# Side-chain edits to a minibinder for a thioredoxin domain-containing protein

The binder covered a surface made mostly of loops on a thioredoxin domain-containing protein from Gammaproteobacteria, where aromatic side chains and exposed backbone lay among charged residues.

Target sequence: MAIRQGLPRAVVAPRALRKTPCWARVLLTLGLFSGVAPGIAASGDGVLAGFERPNVQLADYRGQVVLLHFWASWCAPCLREIPALEAFYNGPYRELAERGLVVLTVSNDFRIGDVRRFQTERTLSAPIFLDMLGSLHDEMKMIGLPATAVIGRDGQVVKRLYGSQDWESPAFRAMIEGYVAN

Starting minibinder, 73 residues: SEDDKYRLAFGFKFTRDGKLYRLVVHYDTKKEEILGISLFEILQIGKVKPQKVKFSDEDKKEIKELVKEKLSQ

Predicted complex (target, then binder):
């Protein structure tokens, strides 16, 4: 269902600006190819491809509240917030996990080697899964990176959080506790 | 930082001549400003080739409109 609106054709190829390779015009004029894998709805039932771990299905987490956090090593604001996310995961998350919270992360990196390199340079203790074509990101109707889907205990997305979050703030904690209480 | 609350990265996908590409756009949603653009050819899952390209002011305007359309969804 992810249909991208095509680029305006009227501004694609001004006749006077044919100095660049055709890629600039073709990039902006080519038809939409959706990176969305067929058939997976934004219900939270998608398959998560494991990074150095077994694959899981989001349906395996029914009964729990899932924070599904999308990031990438090429995403500068993603990298800058990672220490705060790590502090949340090693701090408040421990008690919240006993109450049914699960944090899962999904990398939109293009290459597995970039995720491996990230791990040699940074610490992210939450589980890492892969979405190298961005198909899960599209299917979950996420906009940009970083982004977090809050998936309720029934497997439905109840909130989408866009951009960097104040992971260590009392306001963020209170918001998450509200979802966990349900 | 506080600026990062307004900064998003987008990974747009498209095809050209049977090849798959990924356009990465770093964008400041408060300033409505492109912070950076990169283009990659996707050779297969897990393998990409960076493209050495220059984006004109008109390219940036069109890319900005693509970002705004995505943000309005």
């Amino acid at each position: 269902m992810a249909i991208r609106q095509g680029l305006p054709r009227a501004v694609v190829a001004p006749r006077a600006l044919r100095k660049t390779p055709c890629w600039a015009r073709v990039l902006l004029t080519l038809g939409l190819f959706s990176g969305v894998a067929p058939g997976i709805a934004a219900s939270g039932d998608g398959v998560l491809a494991g990074f150095e771990r077994p694959n899981v299905q989001l349906a395996d987490y029914r009964g729990q509240v899932v924070l599904l956090h999308f990031w990438a090593s090429w995403c500068a604001p993603c990298l800058r917030e990672i220490p705060a996310l790590e502090a949340f995961y090693n701090g408040p998350y421990r008690e919240l996990a006993e109450r049914g919270l699960v944090v899962l992360t999904v990398s939109n990196d293009f290459r597995i080697g970039d995720v491996r390199r990230f791990q040699t340079e940074r610490t992210l203790s939450a589980p890492i899964f892969l979405d190298m074509l961005g198909s899960l990101h599209d299917e979950m109707k996420m906009i940009g990176l970083p982004a977090t889907a809050v998936i309720g205990r029934d497997g439905q997305v109840v909130k989408r959080l866009y951009g960097s979050q104040d992971w260590e703030s009392p306001a963020f904690r209170a918001m998450i506790e509200g979802y966990v209480a349900n | 930082s506080e600026d990062d609350k307004y900064r998003l990265a987008f990974g747009f996908k498209f095809t050209r001549d049977g090849k798959l590409y990924r356009l990465v756009v770093h964008y400041d949603t408060k300033k409505e400003e492109i912070l950076g653009i990169s283009l990659f050819e996707i050779l297969q899952i897990g393998k990409v080739k960076p493209q050495k390209v220059k984006f004109s002011d008109e390219d940036k305007k069109e890319i900005k409109e693509l970002v705004k359309e995505k943000l309005s969804q």

The binder's sheet lay across target Trp74 and Phe110, and its first strand made a backbone hydrogen bond with target Leu145. Its first helix formed salt bridges with target Arg80 and Asp166. All structures and outcomes here were computed, and none was confirmed by experiment.

## L23I

Binder Leu23, in the second strand, had no steady target contact. Isoleucine there was predicted to weaken binding. It made no contact either, and the contacts did not explain the result, although the binder shifted.

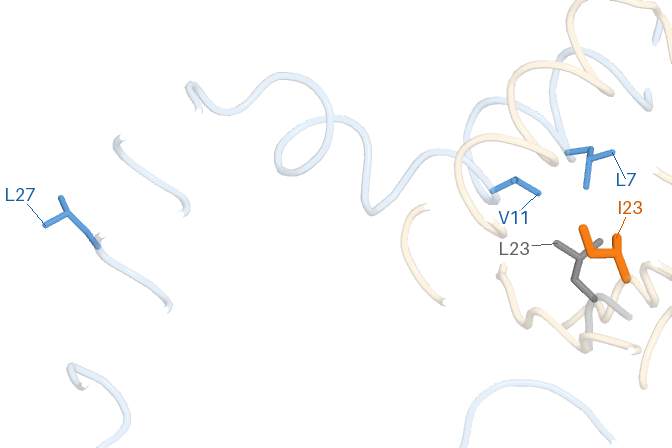
L23I near target Leu7, Val11 and Leu27, with the old side chain gray, the new one orange and target residues blue. The close-ups each come from a single predicted structure, whose polar contacts are dashed; the text goes by what most predictions agree on, which may be fewer bonds.

## F12W

Binder Phe12, in the first strand, also lacked a stable partner. Enlarging it to tryptophan was computed to be unfavorable. The indole found no partner, while binder Lys13 lost its salt bridge to target Asp138 and binder Val24 left target Phe110. The extra bulk may have displaced the sheet.

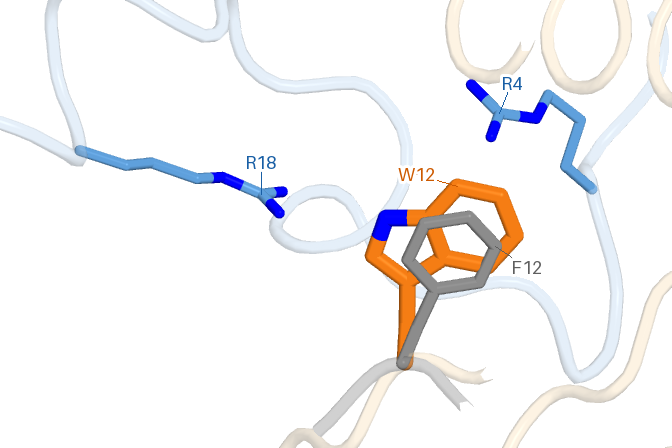
F12W with target Arg4 and Arg18.

## T15Y/R22Y

Binder Thr15 made no steady contact, while Arg22, in the second strand, lay against target Phe110 and hydrogen-bonded to the backbone of target Met132. Two tyrosines left predicted binding about unchanged, and the parent was kept. Tyr15 grazed target Val11, and Tyr22 met target Trp74 and Phe110. Aromatic packing may have offset the lost hydrogen bond.

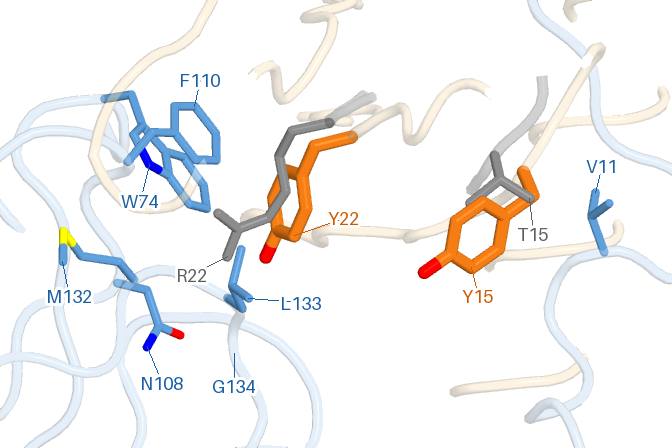
T15Y/R22Y with target Val11, Trp74, Phe110 and Met132.

## R22K

Lysine next replaced the same arginine beside target Phe110 and Met132. The edit was predicted to impair binding. Lys22 kept the ring contact but lost the hydrogen bond without adding packing, suggesting that positive charge alone was insufficient.

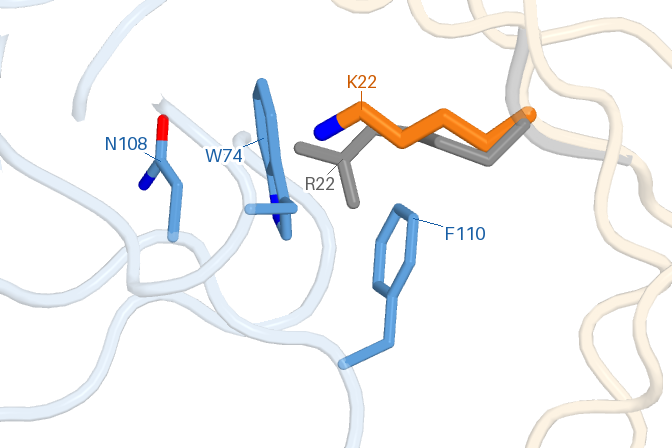
R22K with target Trp74, Asn108 and Phe110, the old binder overlaid on the new pose.

## F10L/F14Y

In the binder's first strand, Phe10 rested on target Ile143 and Gly144, and Phe14 had no lasting contact. Changing them to leucine and tyrosine was predicted to improve binding, and this variant became the parent.

Leu10 kept both partners, and Tyr14 brushed target Leu7. As the binder shifted, its Asp4 gained a backbone hydrogen bond with target Ser164 and its Leu8 reached target Tyr162, though some contacts with target Trp74, Pro77 and Arg80 were lost. The new seating may explain the gain, but neither edit was tested alone.

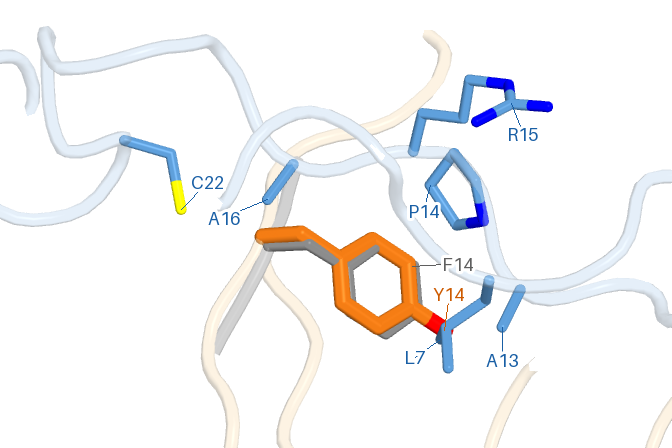
F14Y with target Leu7, Ala13 and Pro14, the old binder overlaid on the new pose.

## D4K

Binder Asp4, in the first helix, touched target Pro77, paired with Arg80 and bonded to the Ser164 backbone. Reversing its charge was computed to be strongly unfavorable. No reliable pose emerged, so repulsion between lysine and target Arg80 was only a plausible explanation.

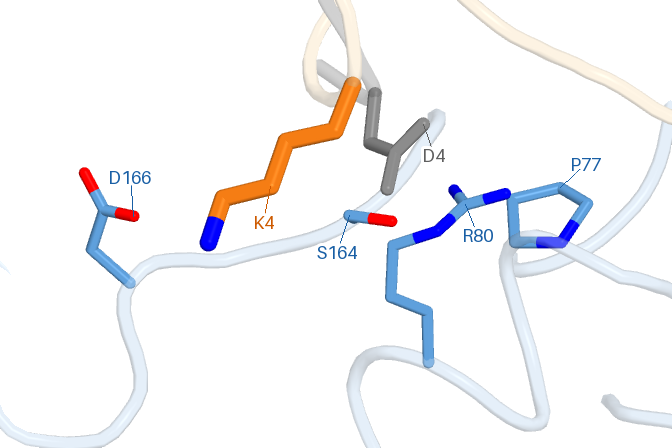
D4K with target Pro77, Arg80, Ser164 and Asp166.

## R16K/E69K

Binder Arg16 grazed target Pro14, while Glu69, in the binder's second helix, had no steady partner. Making both lysine was computed to be roughly neutral, so the parent stayed. Neither lysine engaged the target, consistent with peripheral positions.

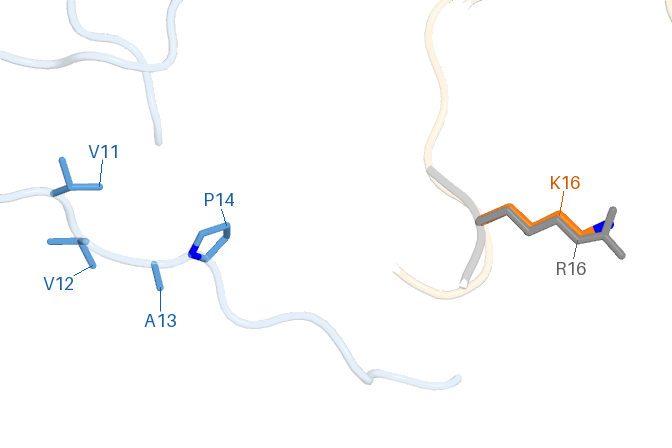
R16K with target Val11, Val12, Ala13 and Pro14.

## A9N/Y21F

Binder Ala9 sat against target Trp74 and Cys75 and made the backbone bond to Leu145, whereas binder Tyr21 had no stable contact. The pair of edits was predicted to weaken binding greatly. Asn9 kept alanine's contacts and Phe21 made none, but binder Arg22 lost its backbone partner in this parent, target Leu133. A polar amide may fit poorly against the tryptophan, although its effect was not isolated.

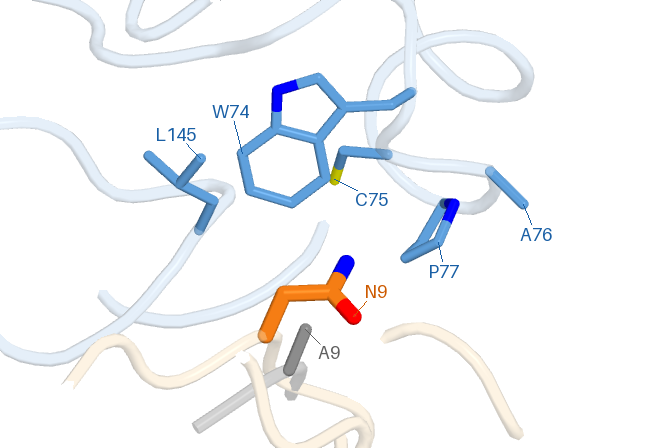
A9N with target Trp74, Cys75 and Leu145.

## A9Y

Binder Ala9, beside target Trp74 and Cys75, was then changed alone. Tyrosine was predicted to impair binding severely. It kept the backbone bond and also reached target Pro77, but the binder moved, separating its Leu10 from target Gly144 and its Arg22 from target Leu133. This site probably had room for only a small side chain.

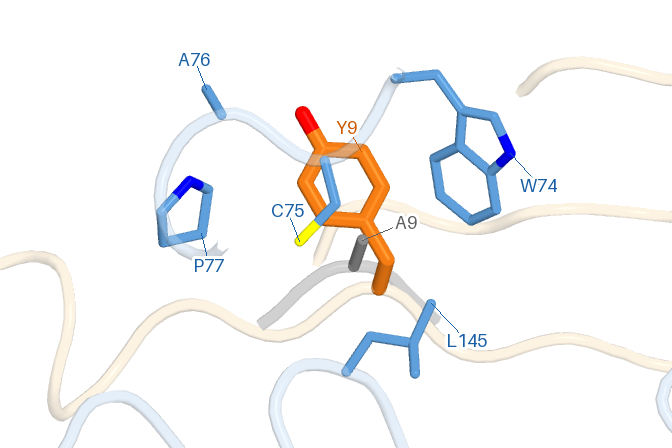
A9Y with target Trp74, Cys75, Pro77 and Leu145.

## Y14A/R22V

Binder Tyr14 lightly touched target Leu7, and binder Arg22 engaged target Phe110 and the Leu133 backbone. Shortening both was computed to be unfavorable. Ala14 grazed target Leu27, while Val22 retained only the Phe110 contact. As with lysine, the missing hydrogen bond may have mattered, though the lost tyrosine could also have contributed.

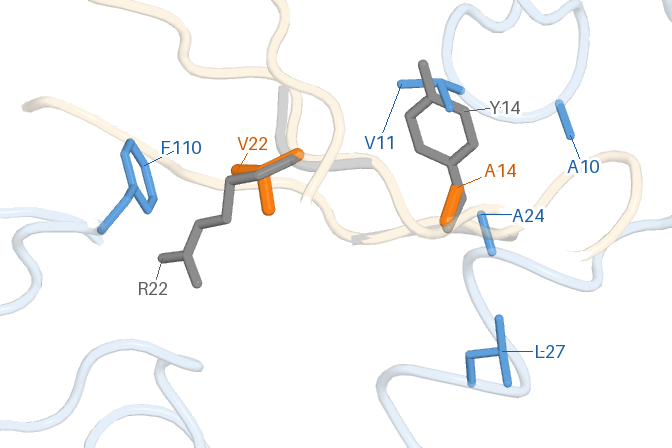
Y14A/R22V with target Val11, Leu27 and Phe110, the old binder overlaid on the new pose.

## L10F/I63L

Binder Leu10 lay on target Ile143 and Gly144, and Ile63, in the binder's second helix, touched target Leu7. This variant was predicted to weaken binding sharply. The restored Phe10 kept both partners, but Leu63 lost its contact. Either the bulkier ring or the altered helix packing could have been responsible.

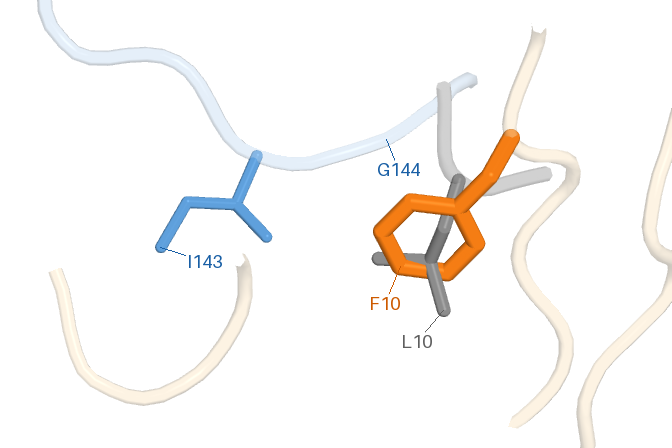
L10F with target Ile143 and Gly144.

## K5G

Binder Lys5, in the first helix, formed a salt bridge with target Asp166. Glycine was computed to be highly unfavorable. The bridge vanished, as did packing between binder Asp4 and target Pro77 and between binder Leu8 and target Tyr162. Besides removing the charge, glycine may have loosened the helix.

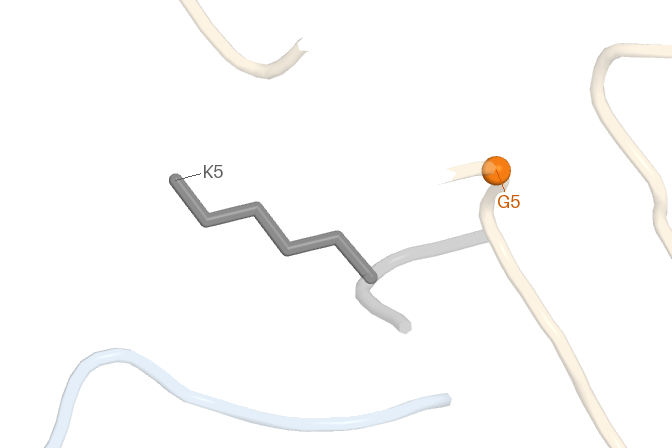
K5G, the old binder overlaid on the new pose, with no target residue close enough to draw.

## Y14H/I45V

Binder Tyr14 skimmed target Leu7, and Ile45, in a binder loop, rested on target Leu133. Together, histidine and valine were predicted to impair binding. His14 packed against target Ala10 and Val11, and Val45 kept its partner. However, contacts with target Gly144, Tyr162 and Ser164 disappeared as the binder shifted, perhaps outweighing the new packing.

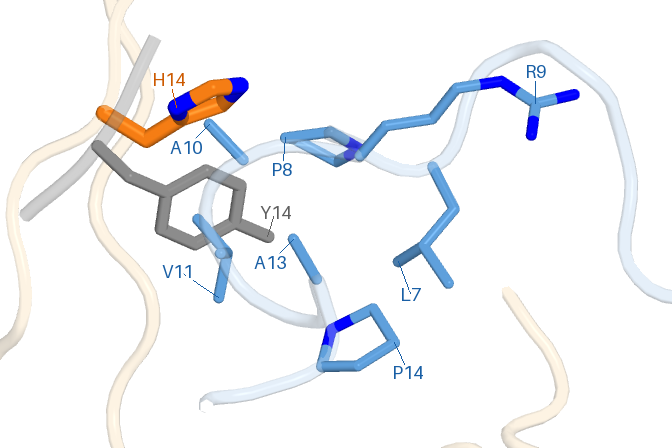
Y14H with target Leu7, Ala10 and Val11.

## V24E/E69D

Binder Val24, in the second strand, contacted both target Trp74 and Phe110, while binder Glu69 had no steady partner. The two edits were predicted to weaken binding substantially. Glu24 retained only Trp74, Asp69 made no contact, and the salt bridge to target Asp138 was lost. Placing a carboxylate against the aromatic patch was the likelier cause, though it was not tested separately.

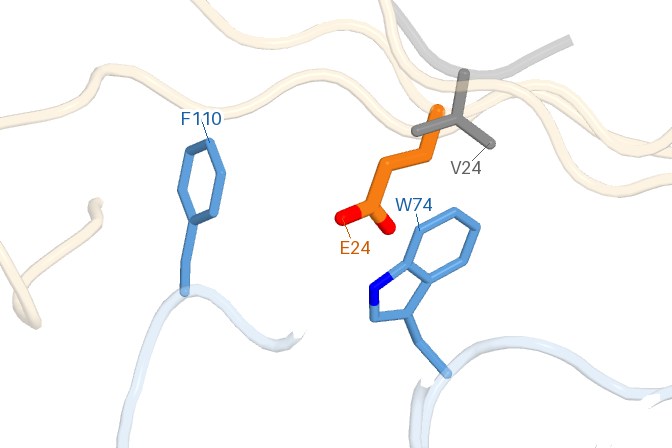
V24E with target Trp74 and Phe110.

## V24K

Lysine alone then replaced binder Val24 against the same two rings. It was computed to be very unfavorable. Lys24 touched both, but the binder shifted and lost contacts with target Asp166, Gly144 and the Leu133 backbone. The two variants suggested that this nonpolar site tolerated neither charge.

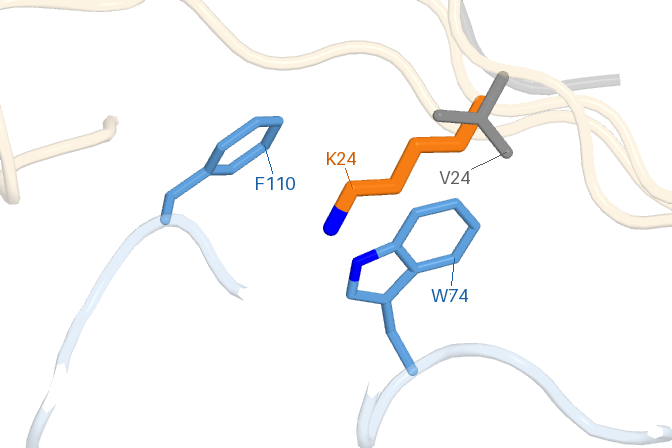
V24K with target Trp74 and Phe110.

## G11I

Binder Gly11, in the first strand, had no side chain and no steady contact. Isoleucine was predicted to strengthen binding, and this variant became the parent.

Ile11 packed against target Trp74, as did binder His26. Binder Lys13 gained a hydrogen bond to the backbone of target Gly134, while binder Leu10 lost target Gly144. Isoleucine probably filled space beside the indole, and its branched side chain may also have steadied the strand.

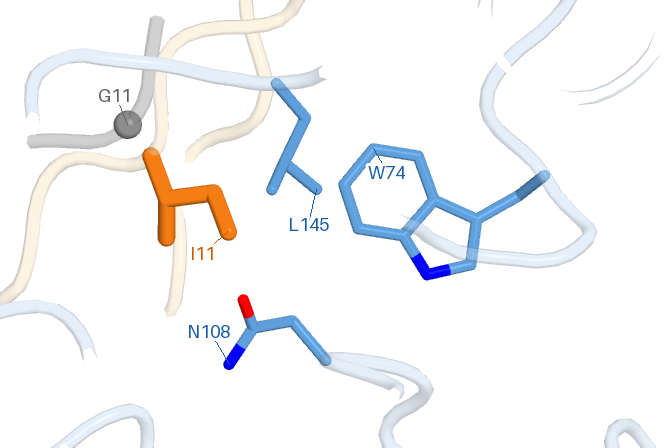
G11I with target Trp74, Asn108 and Leu145.

## D4N/L23S

Binder Asp4 paired with target Arg80 and contacted Pro77 and Ser164, while binder Leu23 now touched target Val11. Asparagine and serine were predicted to impair binding. Asn4 hydrogen-bonded to all three partners but could not form the salt bridge, and Ser23 lost its contact. Either loss may have outweighed the added hydrogen bonds.

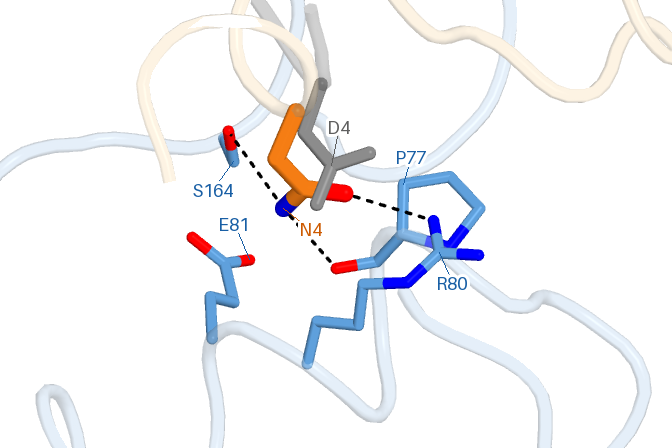
D4N with target Pro77, Arg80, Glu81 and Ser164.

## The final design: F10L/G11I/F14Y

The best design carried F10L/F14Y and G11I, which together were predicted to improve binding greatly over the start.

Final sequence: SEDDKYRLALIFKYTRDGKLYRLVVHYDTKKEEILGISLFEILQIGKVKPQKVKFSDEDKKEIKELVKEKLSQ

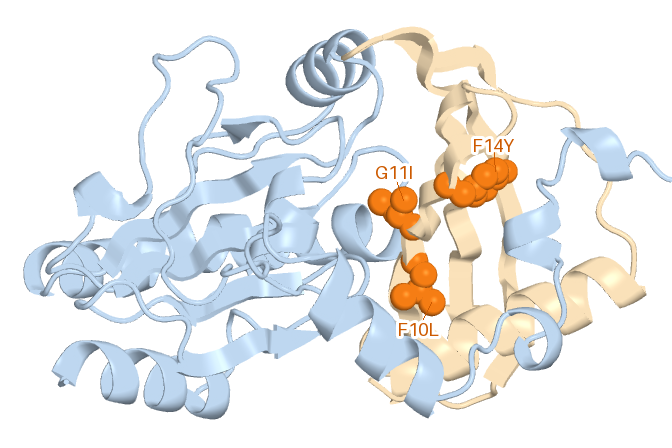
The final complex, with the target pale blue, the binder pale orange and side chains that differ from the start as orange spheres.

## What the target wants from a binder

The predictions favored nonpolar cover for target Trp74 and Phe110, with isoleucine at binder position 11 and valine at 24. They favored a small alanine at 9, whose backbone bonded to target Leu145. Leucine at 10 and tyrosine at 14 were favorable as a pair. Position 22 suited arginine, which combined packing with a hydrogen bond, and tyrosine appeared tolerable there.

In the binder's first helix, the predictions favored aspartate at 4, facing target Arg80, and lysine over glycine at 5, although its salt bridge was not among the final contacts. They argued against a positive charge at 4, larger side chains at 9, lysine at 22 and either charge at 24.